# Designing a minibinder against an EssD-like domain protein

The target is a type VII secretion system protein EssD-like domain-containing protein from Pseudomonadota.

Target sequence: MGLSDSGLHAKYRHNENGSLKSATAKIRTEDLGKGTSTNSSSRIFARNLGCEGDDAGHAIGNRLGGSGGKSNVFPQAPSVNRGEFRDFEGDVAESVKRGSNVIVRVVPQYDEGSTRPHSILYQARVDGSTESRIFLNPCSCNC

Starting binder: MRRPTDAEIRRALDRFAAEFDRFLVRNGISFEELDEQLERPDGERTVAGRFLRGLPALYRWLRRQ

This is the structural model for those sequences.
Amino acid sequence: MGLSDSGLHAKYRHNENGSLKSATAKIRTEDLGKGTSTNSSSRIFARNLGCEGDDAGHAIGNRLGGSGGKSNVFPQAPSVNRGEFRDFEGDVAESVKRGSNVIVRVVPQYDEGSTRPHSILYQARVDGSTESRIFLNPCSCNC
Amino acid sequence: MRRPTDAEIRRALDRFAAEFDRFLVRNGISFEELDEQLERPDGERTVAGRFLRGLPALYRWLRRQ
Repeated sequence: MGLSDSGLHAKYRHNENGSLKSATAKIRTEDLGKGTSTNSSSRIFARNLGCEGDDAGHAIGNRLGGSGGKSNVFPQAPSVNRGEFRDFEGDVAESVKRGSNVIVRVVPQYDEGSTRPHSILYQARVDGSTESRIFLNPCSCNC
Repeated sequence: MRRPTDAEIRRALDRFAAEFDRFLVRNGISFEELDEQLERPDGERTVAGRFLRGLPALYRWLRRQ
């Protein structure tokens, strides 16, 4: 059983250095709106992997039922977290609301040895059709 | 050649990811199956493994331009 602390059926894989390797989850209608906010522990975790200005970004979005705990966060540029990444999460949520079968896979992309992703691959499978987006993750501090 | 903008880099990466999407759909590979394949000792040598390793390589190449 791979339940997150929010009850979402999610599976997380982490690299040996602690950074998120992938997050995969089936998003059900009952998961919508039941995610949890980040806490000081997960925010410190994300800042240690990234830089001071980063958000602790949910891999599986809060509105999709994603946990705010360390398992589900990565260091994310605030402009991306609060912009286009969030917008895409909204599109996914709408598909779930319509009753579609939705599975998401979120894969931060790293240079060798890095703990801060330079980009994020977001895959959403909606009723068997896959849609992927790449979100750049520019560093807004001294990286 | 002029250095690509972030938008141009993202579009190139999105095109690469779309090829990966088409591969997954064509071969009926679920995300769970994909993760399991990548965890195997030979995961890097699979077509899926090569696609995924290609994304950061393409990103680095585009940044150098």

All structures and binding outcomes described here come from computational prediction, not from measurement.

1. The variant p.Glu39Trp has weaker predicted binding than the starting design. Glu39, in binder helix 2, lies against target Arg13 and forms a salt bridge with it. The tryptophan variant cannot be placed reliably on the target, so no new contacts explain the loss.

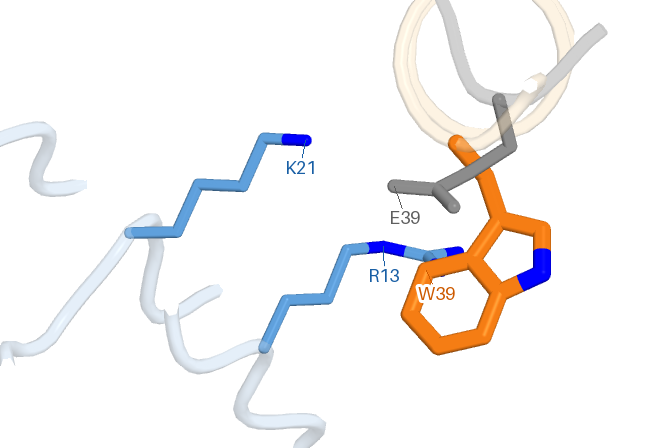
The p.Glu39Trp swap laid onto the earlier pose, with the old side chain gray, the new one orange, and target Arg13 and Lys21 blue. Here and below, any dashes link polar atoms that lie close in one sampled model; some don't hold up in repeat predictions, and the text doesn't count them.

2. With p.Asp35Tyr/p.Glu39Tyr, predicted affinity decreases sharply. Besides replacing Glu39, this removes Asp35 from helix 2, where it hydrogen-bonds to target Thr24 and pairs with target Arg105. The new pose is again uncertain. Two large rings may suit this basic patch poorly, but neither swap can be blamed individually.

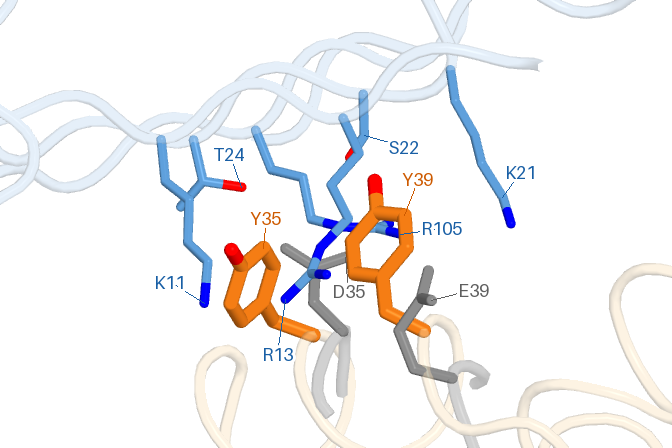
The p.Asp35Tyr/p.Glu39Tyr swaps laid onto the earlier pose, near target Arg13, Thr24 and Arg105.

3. The swap p.Glu39Asp leaves predicted affinity about the same. The shorter acid keeps the salt bridge to target Arg13 but no longer lies against it, while binder Phe31 gains contact with target Thr24. Glutamate's extra reach seems unnecessary, and the starting design stays.

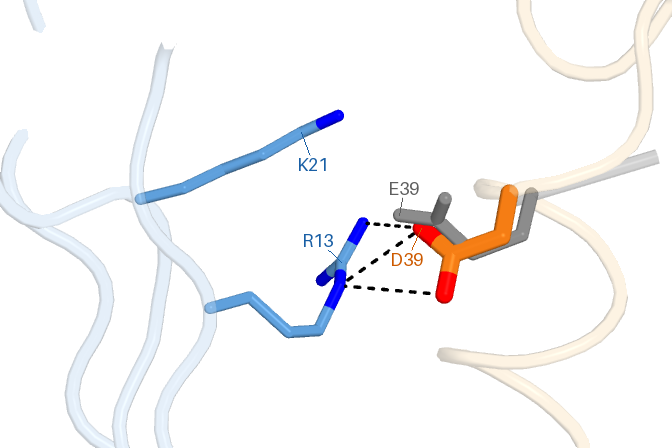
The p.Glu39Asp swap beside target Arg13 and Lys21.

4. In helix 1, p.Asp14Val brings a predicted loss. Asp14 rests against target Ile134 and hydrogen-bonds to its backbone. Valine makes no lasting contact, and binder Arg10 also leaves Ile134. An exposed strand backbone probably needs a polar partner here, which valine's side chain cannot be.

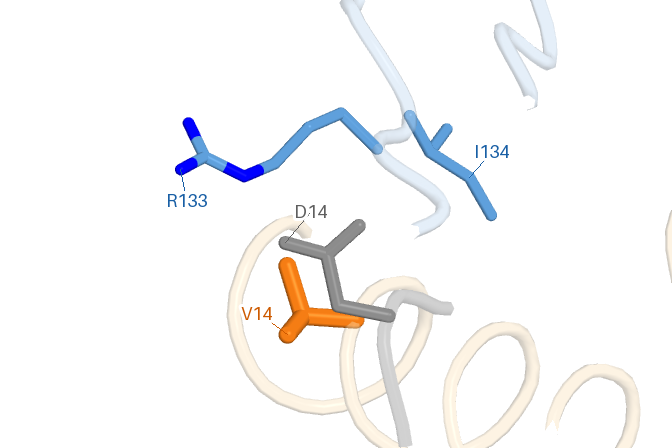
The p.Asp14Val swap with target Arg133 and Ile134.

5. Predicted binding is essentially unchanged by p.Arg10Gln. This helix 1 position trades a salt bridge with target Glu84 and packing against target Ile134 for a hydrogen bond to the Ile134 backbone. Target Leu136 meanwhile exchanges binder Asp6 for Ile9 and Leu13. The changes appear to cancel, and the swap is not adopted.

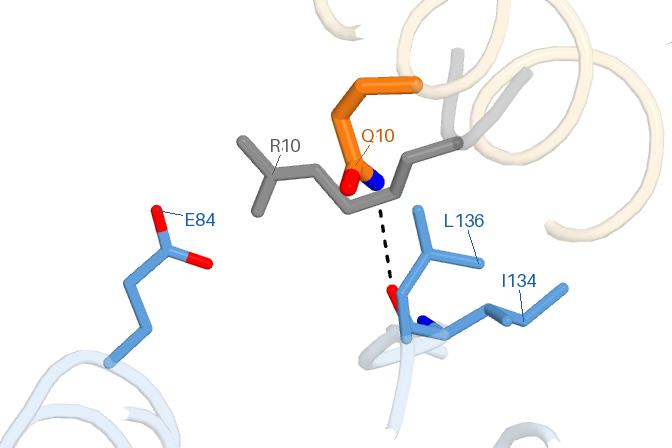
The p.Arg10Gln swap among target Glu84, Ile134 and Leu136.

6. The variant p.Glu39Gln makes no real difference to predicted affinity. Glutamine still lies along target Arg13 but has no charge for a salt bridge. That bridge therefore looks dispensable, suggesting that tryptophan's problem is bulk or shape. Glu39 stays.

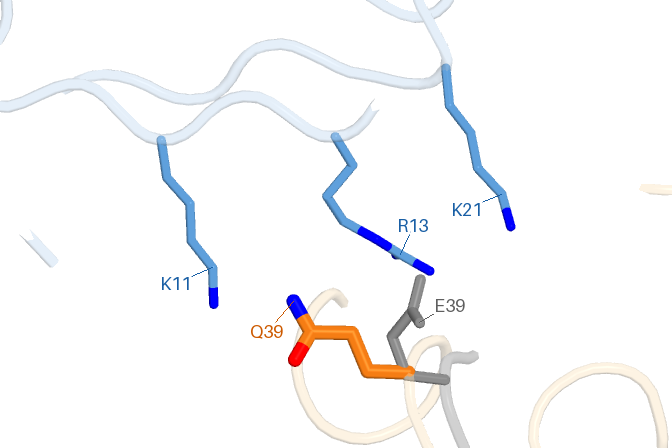
The p.Glu39Gln swap near target Lys11, Arg13 and Lys21.

7. For p.Asp6Val/p.Phe31Met, predicted binding is weaker. In helix 1, Val6 loses aspartate's contact with target Leu136. In helix 2, Met31 still reaches target Ile103, Arg105, Gln123 and Arg125, but misses Val104 and Thr130. A flexible chain may fill this site less well than a ring, although binder Asp14 also loses its hydrogen bond and either swap could be responsible.

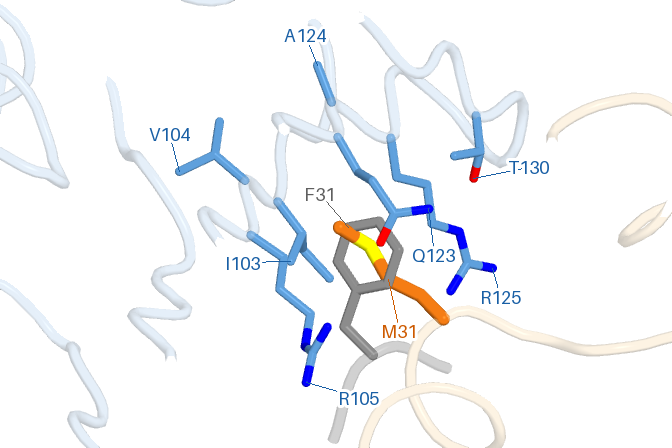
The p.Phe31Met swap amid target Ile103, Val104, Arg105, Gln123, Arg125 and Thr130.

8. Predicted affinity decreases with p.Ile9Lys. Ile9, in helix 1, only grazes target Leu136, and lysine finds no stable partner. Its neighbours rearrange: binder Leu13, Phe16 and Ala17 gain contacts, while Asp6 and Arg10 lose packing and Asp14 loses its bond to the target Ile134 backbone. The cost may thus be indirect, through the seating of the helix.

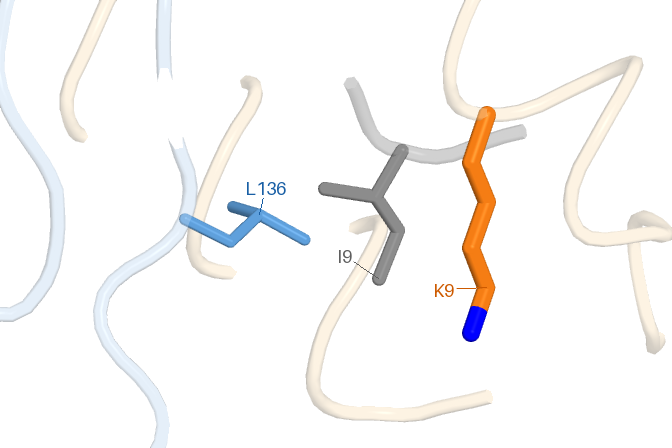
The p.Ile9Lys swap next to target Leu136.

9. The swap p.Asp14Asn gives a predicted gain and becomes the best design so far. Like aspartate, asparagine touches target Ile134 and hydrogen-bonds to its backbone, while binder Arg10 loses contact with that residue. These contacts do not explain the gain. Possibly an amide, able both to donate and to accept hydrogen bonds, matches the backbone better.

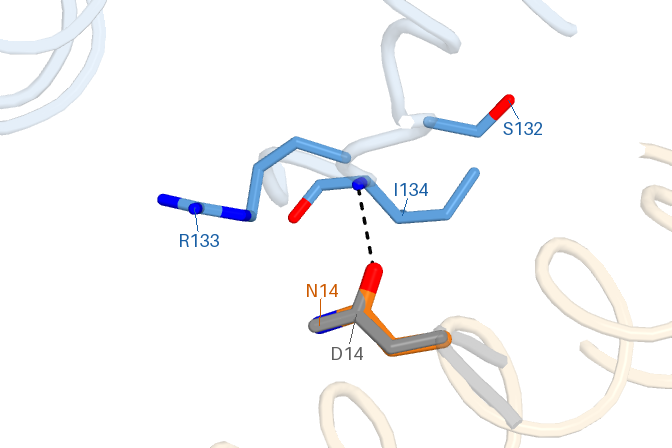
The p.Asp14Asn swap alongside target Ser132, Arg133 and Ile134.

10. With Asn14 in place, p.Arg10Gln increases predicted affinity and is carried forward. Arg10 here simply leans on target Leu136. Glutamine keeps that contact, adds target Ile134, and hydrogen-bonds to target Glu84 and the Leu136 backbone. The same swap is neutral in variant 5, so its value appears to depend on binder position 14, one helical turn away.

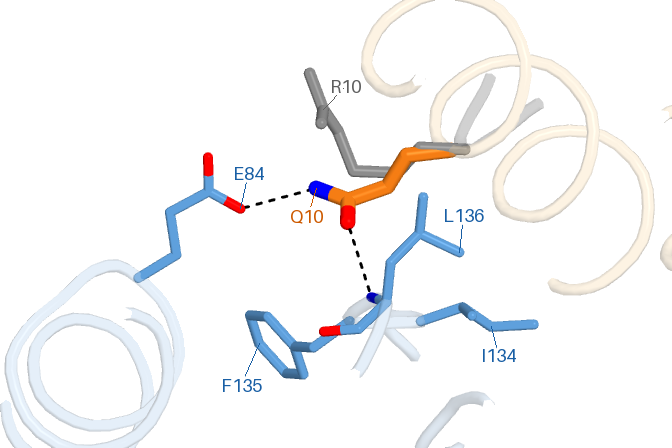
The p.Arg10Gln swap with target Glu84, Ile134, Phe135 and Leu136.

11. The pair p.Gln10Arg/p.Phe31Glu causes a large predicted loss. Arg10 gives up glutamine's hydrogen bonds and only brushes target Glu84. Glu31 forms a salt bridge with target Arg125 and a backbone hydrogen bond with target Arg105, but much of the ring's packing vanishes, as do hydrogen bonds from binder Ile29 and Asp35. Both swaps probably contribute, and the new charge pair does not compensate.

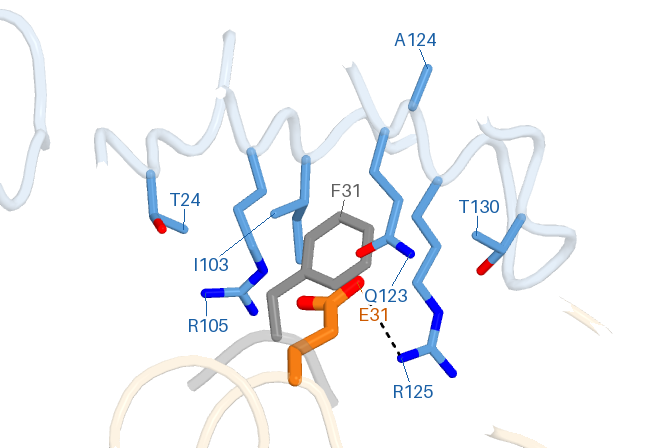
The p.Phe31Glu swap among target Ile103, Arg105, Gln123 and Arg125.

12. Predicted binding weakens with p.Gln10Leu/p.Leu24Glu. Leu10 nestles against target Ile134, Phe135 and Leu136 but loses glutamine's hydrogen bonds. Farther along helix 1, Glu24 turns marginal contacts into a hydrogen bond with target Gln123 and a salt bridge with target Arg125. The lost bonds at position 10 may outweigh these additions, or stripping water from Glu24 may be costly.

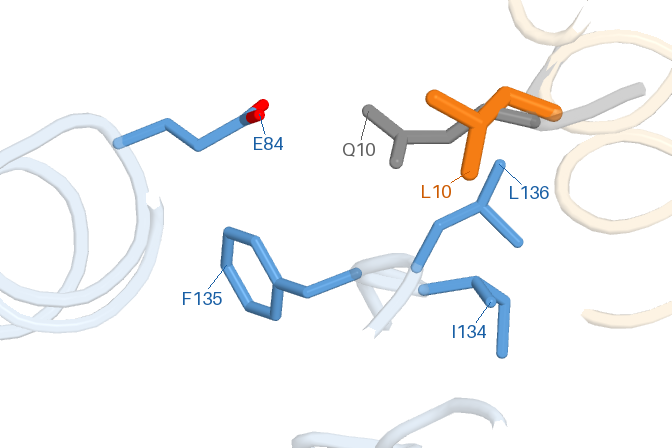
The p.Gln10Leu swap beside target Glu84, Ile134, Phe135 and Leu136.

13. With p.Leu38Tyr/p.Pro56Arg, predicted binding is much stronger, and both swaps enter the best design so far. Leu38, in helix 2, hardly reaches target Arg105, whereas Tyr38 contacts target Lys21 and Val107 and bonds to Lys21 through its own backbone. In helix 3, Pro56 skims target Gln109 and His118, whereas Arg56 hydrogen-bonds to Gln109. Removing proline might also relieve helical strain, but the credit cannot be divided.

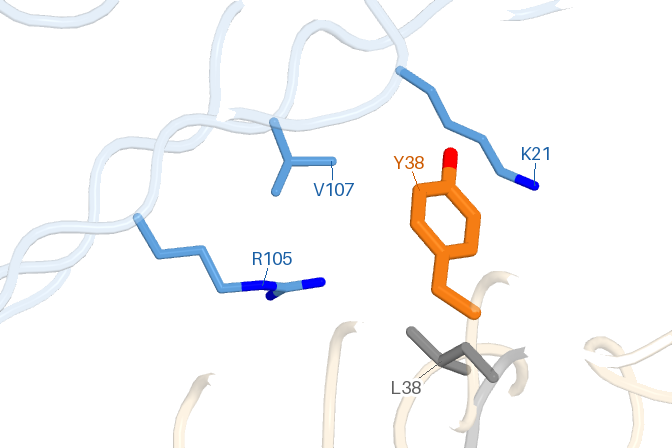
The p.Leu38Tyr swap near target Lys21, Arg105 and Val107.

14. The variant p.Val25Glu/p.Tyr38Leu increases predicted affinity and is kept. In helix 1, Val25 is only loosely adjacent to target Gly128 and Thr130. Glu25 sits against Thr130 and hydrogen-bonds to its backbone, a bond binder Arg22 now makes too. Leu38 loses the ring's packing but retains the backbone bond to target Lys21. Tyrosine thus seems dispensable, hinting that Arg56 matters in the previous gain, though no variant isolates it.

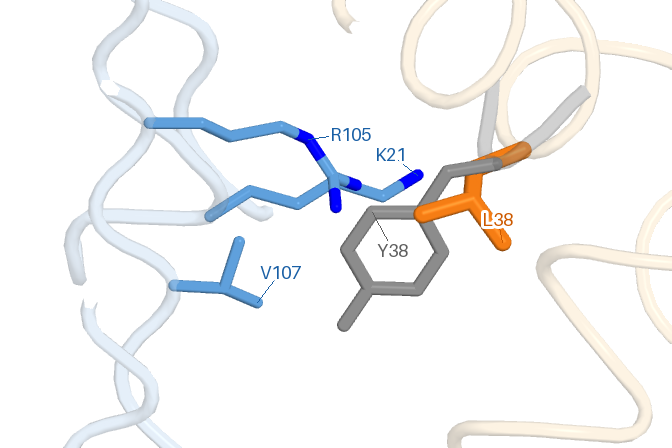
The p.Tyr38Leu swap near target Lys21, Arg105 and Val107.

15. Predicted affinity decreases steeply with p.Leu34Asp. Leu34, in helix 2, lies against target Arg105, which aspartate scarcely reaches despite its opposite charge. Binder Arg22 and Glu25 also lose contacts with target Thr130. Leucine probably covers the hydrocarbon portion of the arginine, a job a short acid cannot do.

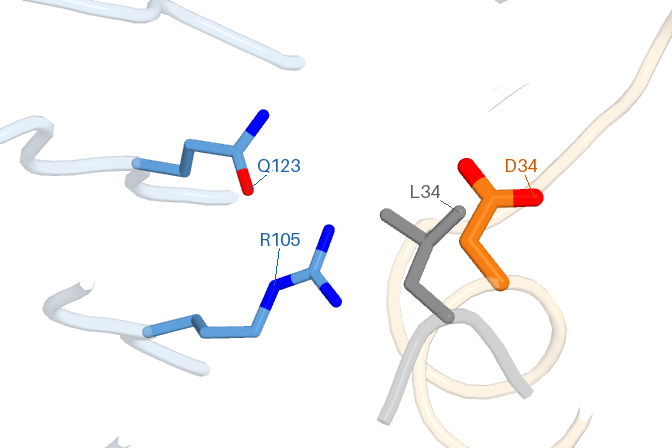
The p.Leu34Asp swap with target Arg105 and Gln123.

16. The swap p.Glu39Leu has little effect on predicted binding and is not retained. Leucine maintains contact with target Arg13 without the salt bridge, again suggesting that charge is optional here.

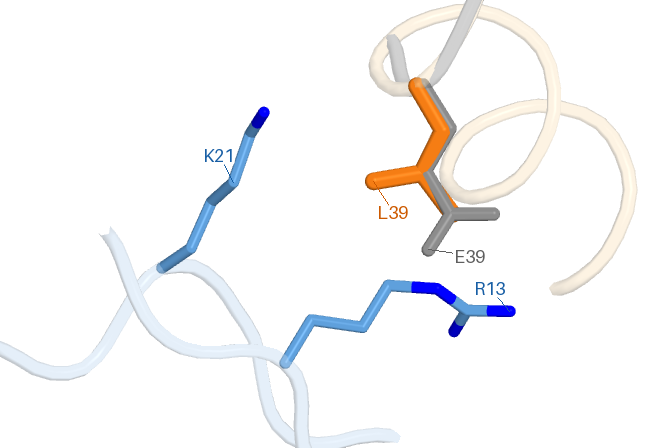
The p.Glu39Leu swap beside target Arg13 and Lys21.

17. Applied to the best design so far, p.Glu39Asp leaves predicted affinity about level. Aspartate gives up packing against target Arg13 but forms salt bridges with both Arg13 and target Lys21. The extra pairing brings no evident benefit, so Glu39 remains.

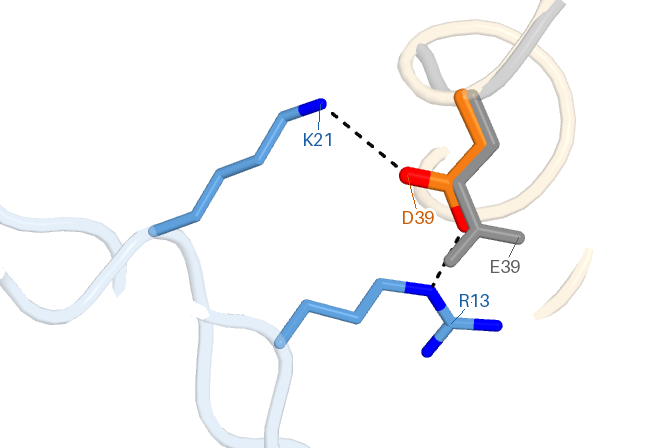
The p.Glu39Asp swap with target Arg13 and Lys21.

The best design overall is variant 14. Relative to the start it carries p.Arg10Gln/p.Asp14Asn/p.Val25Glu/p.Pro56Arg, with far stronger predicted binding and a confidently modelled interface.

Final binder: MRRPTDAEIQRALNRFAAEFDRFLERNGISFEELDEQLERPDGERTVAGRFLRGLRALYRWLRRQ

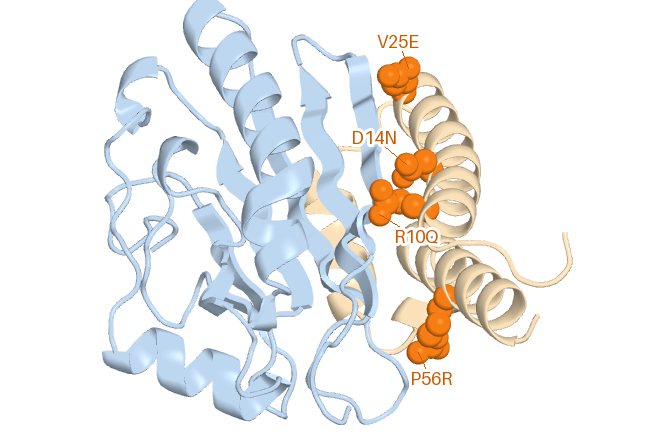
The final complex, with the target pale blue, the binder pale orange and side chains that differ from the start as orange spheres.

Against this target, the predictions favor polar side chains in helix 1 that hydrogen-bond to the target backbone from Thr130 to Leu136. The clearest evidence is for amides at binder positions 14 and 10, the latter helping once Asn14 is present. Binder Asp21, Arg22 and Glu25 extend the row, while hydrophobic Ile9 and Leu13 cover target Leu136 and Ile134.

In helix 2, they favor an aromatic Phe31 between target Ile103, Arg105, Gln123 and Arg125, with a hydrophobic Leu34 and an acidic Asp35 against target Arg105. Support for Phe31 and Asp35, as for Glu25 and for Arg56 in helix 3, comes only from combined swaps. Binder position 39 accepts glutamate, aspartate, glutamine or leucine.

The predictions argue against large aromatics at binder position 39, lysine at 9, valine at 14, and an acid at 34 or probably 31. Even beside the target's arginines, they favor keeping hydrophobic packing over trading it for an opposite charge.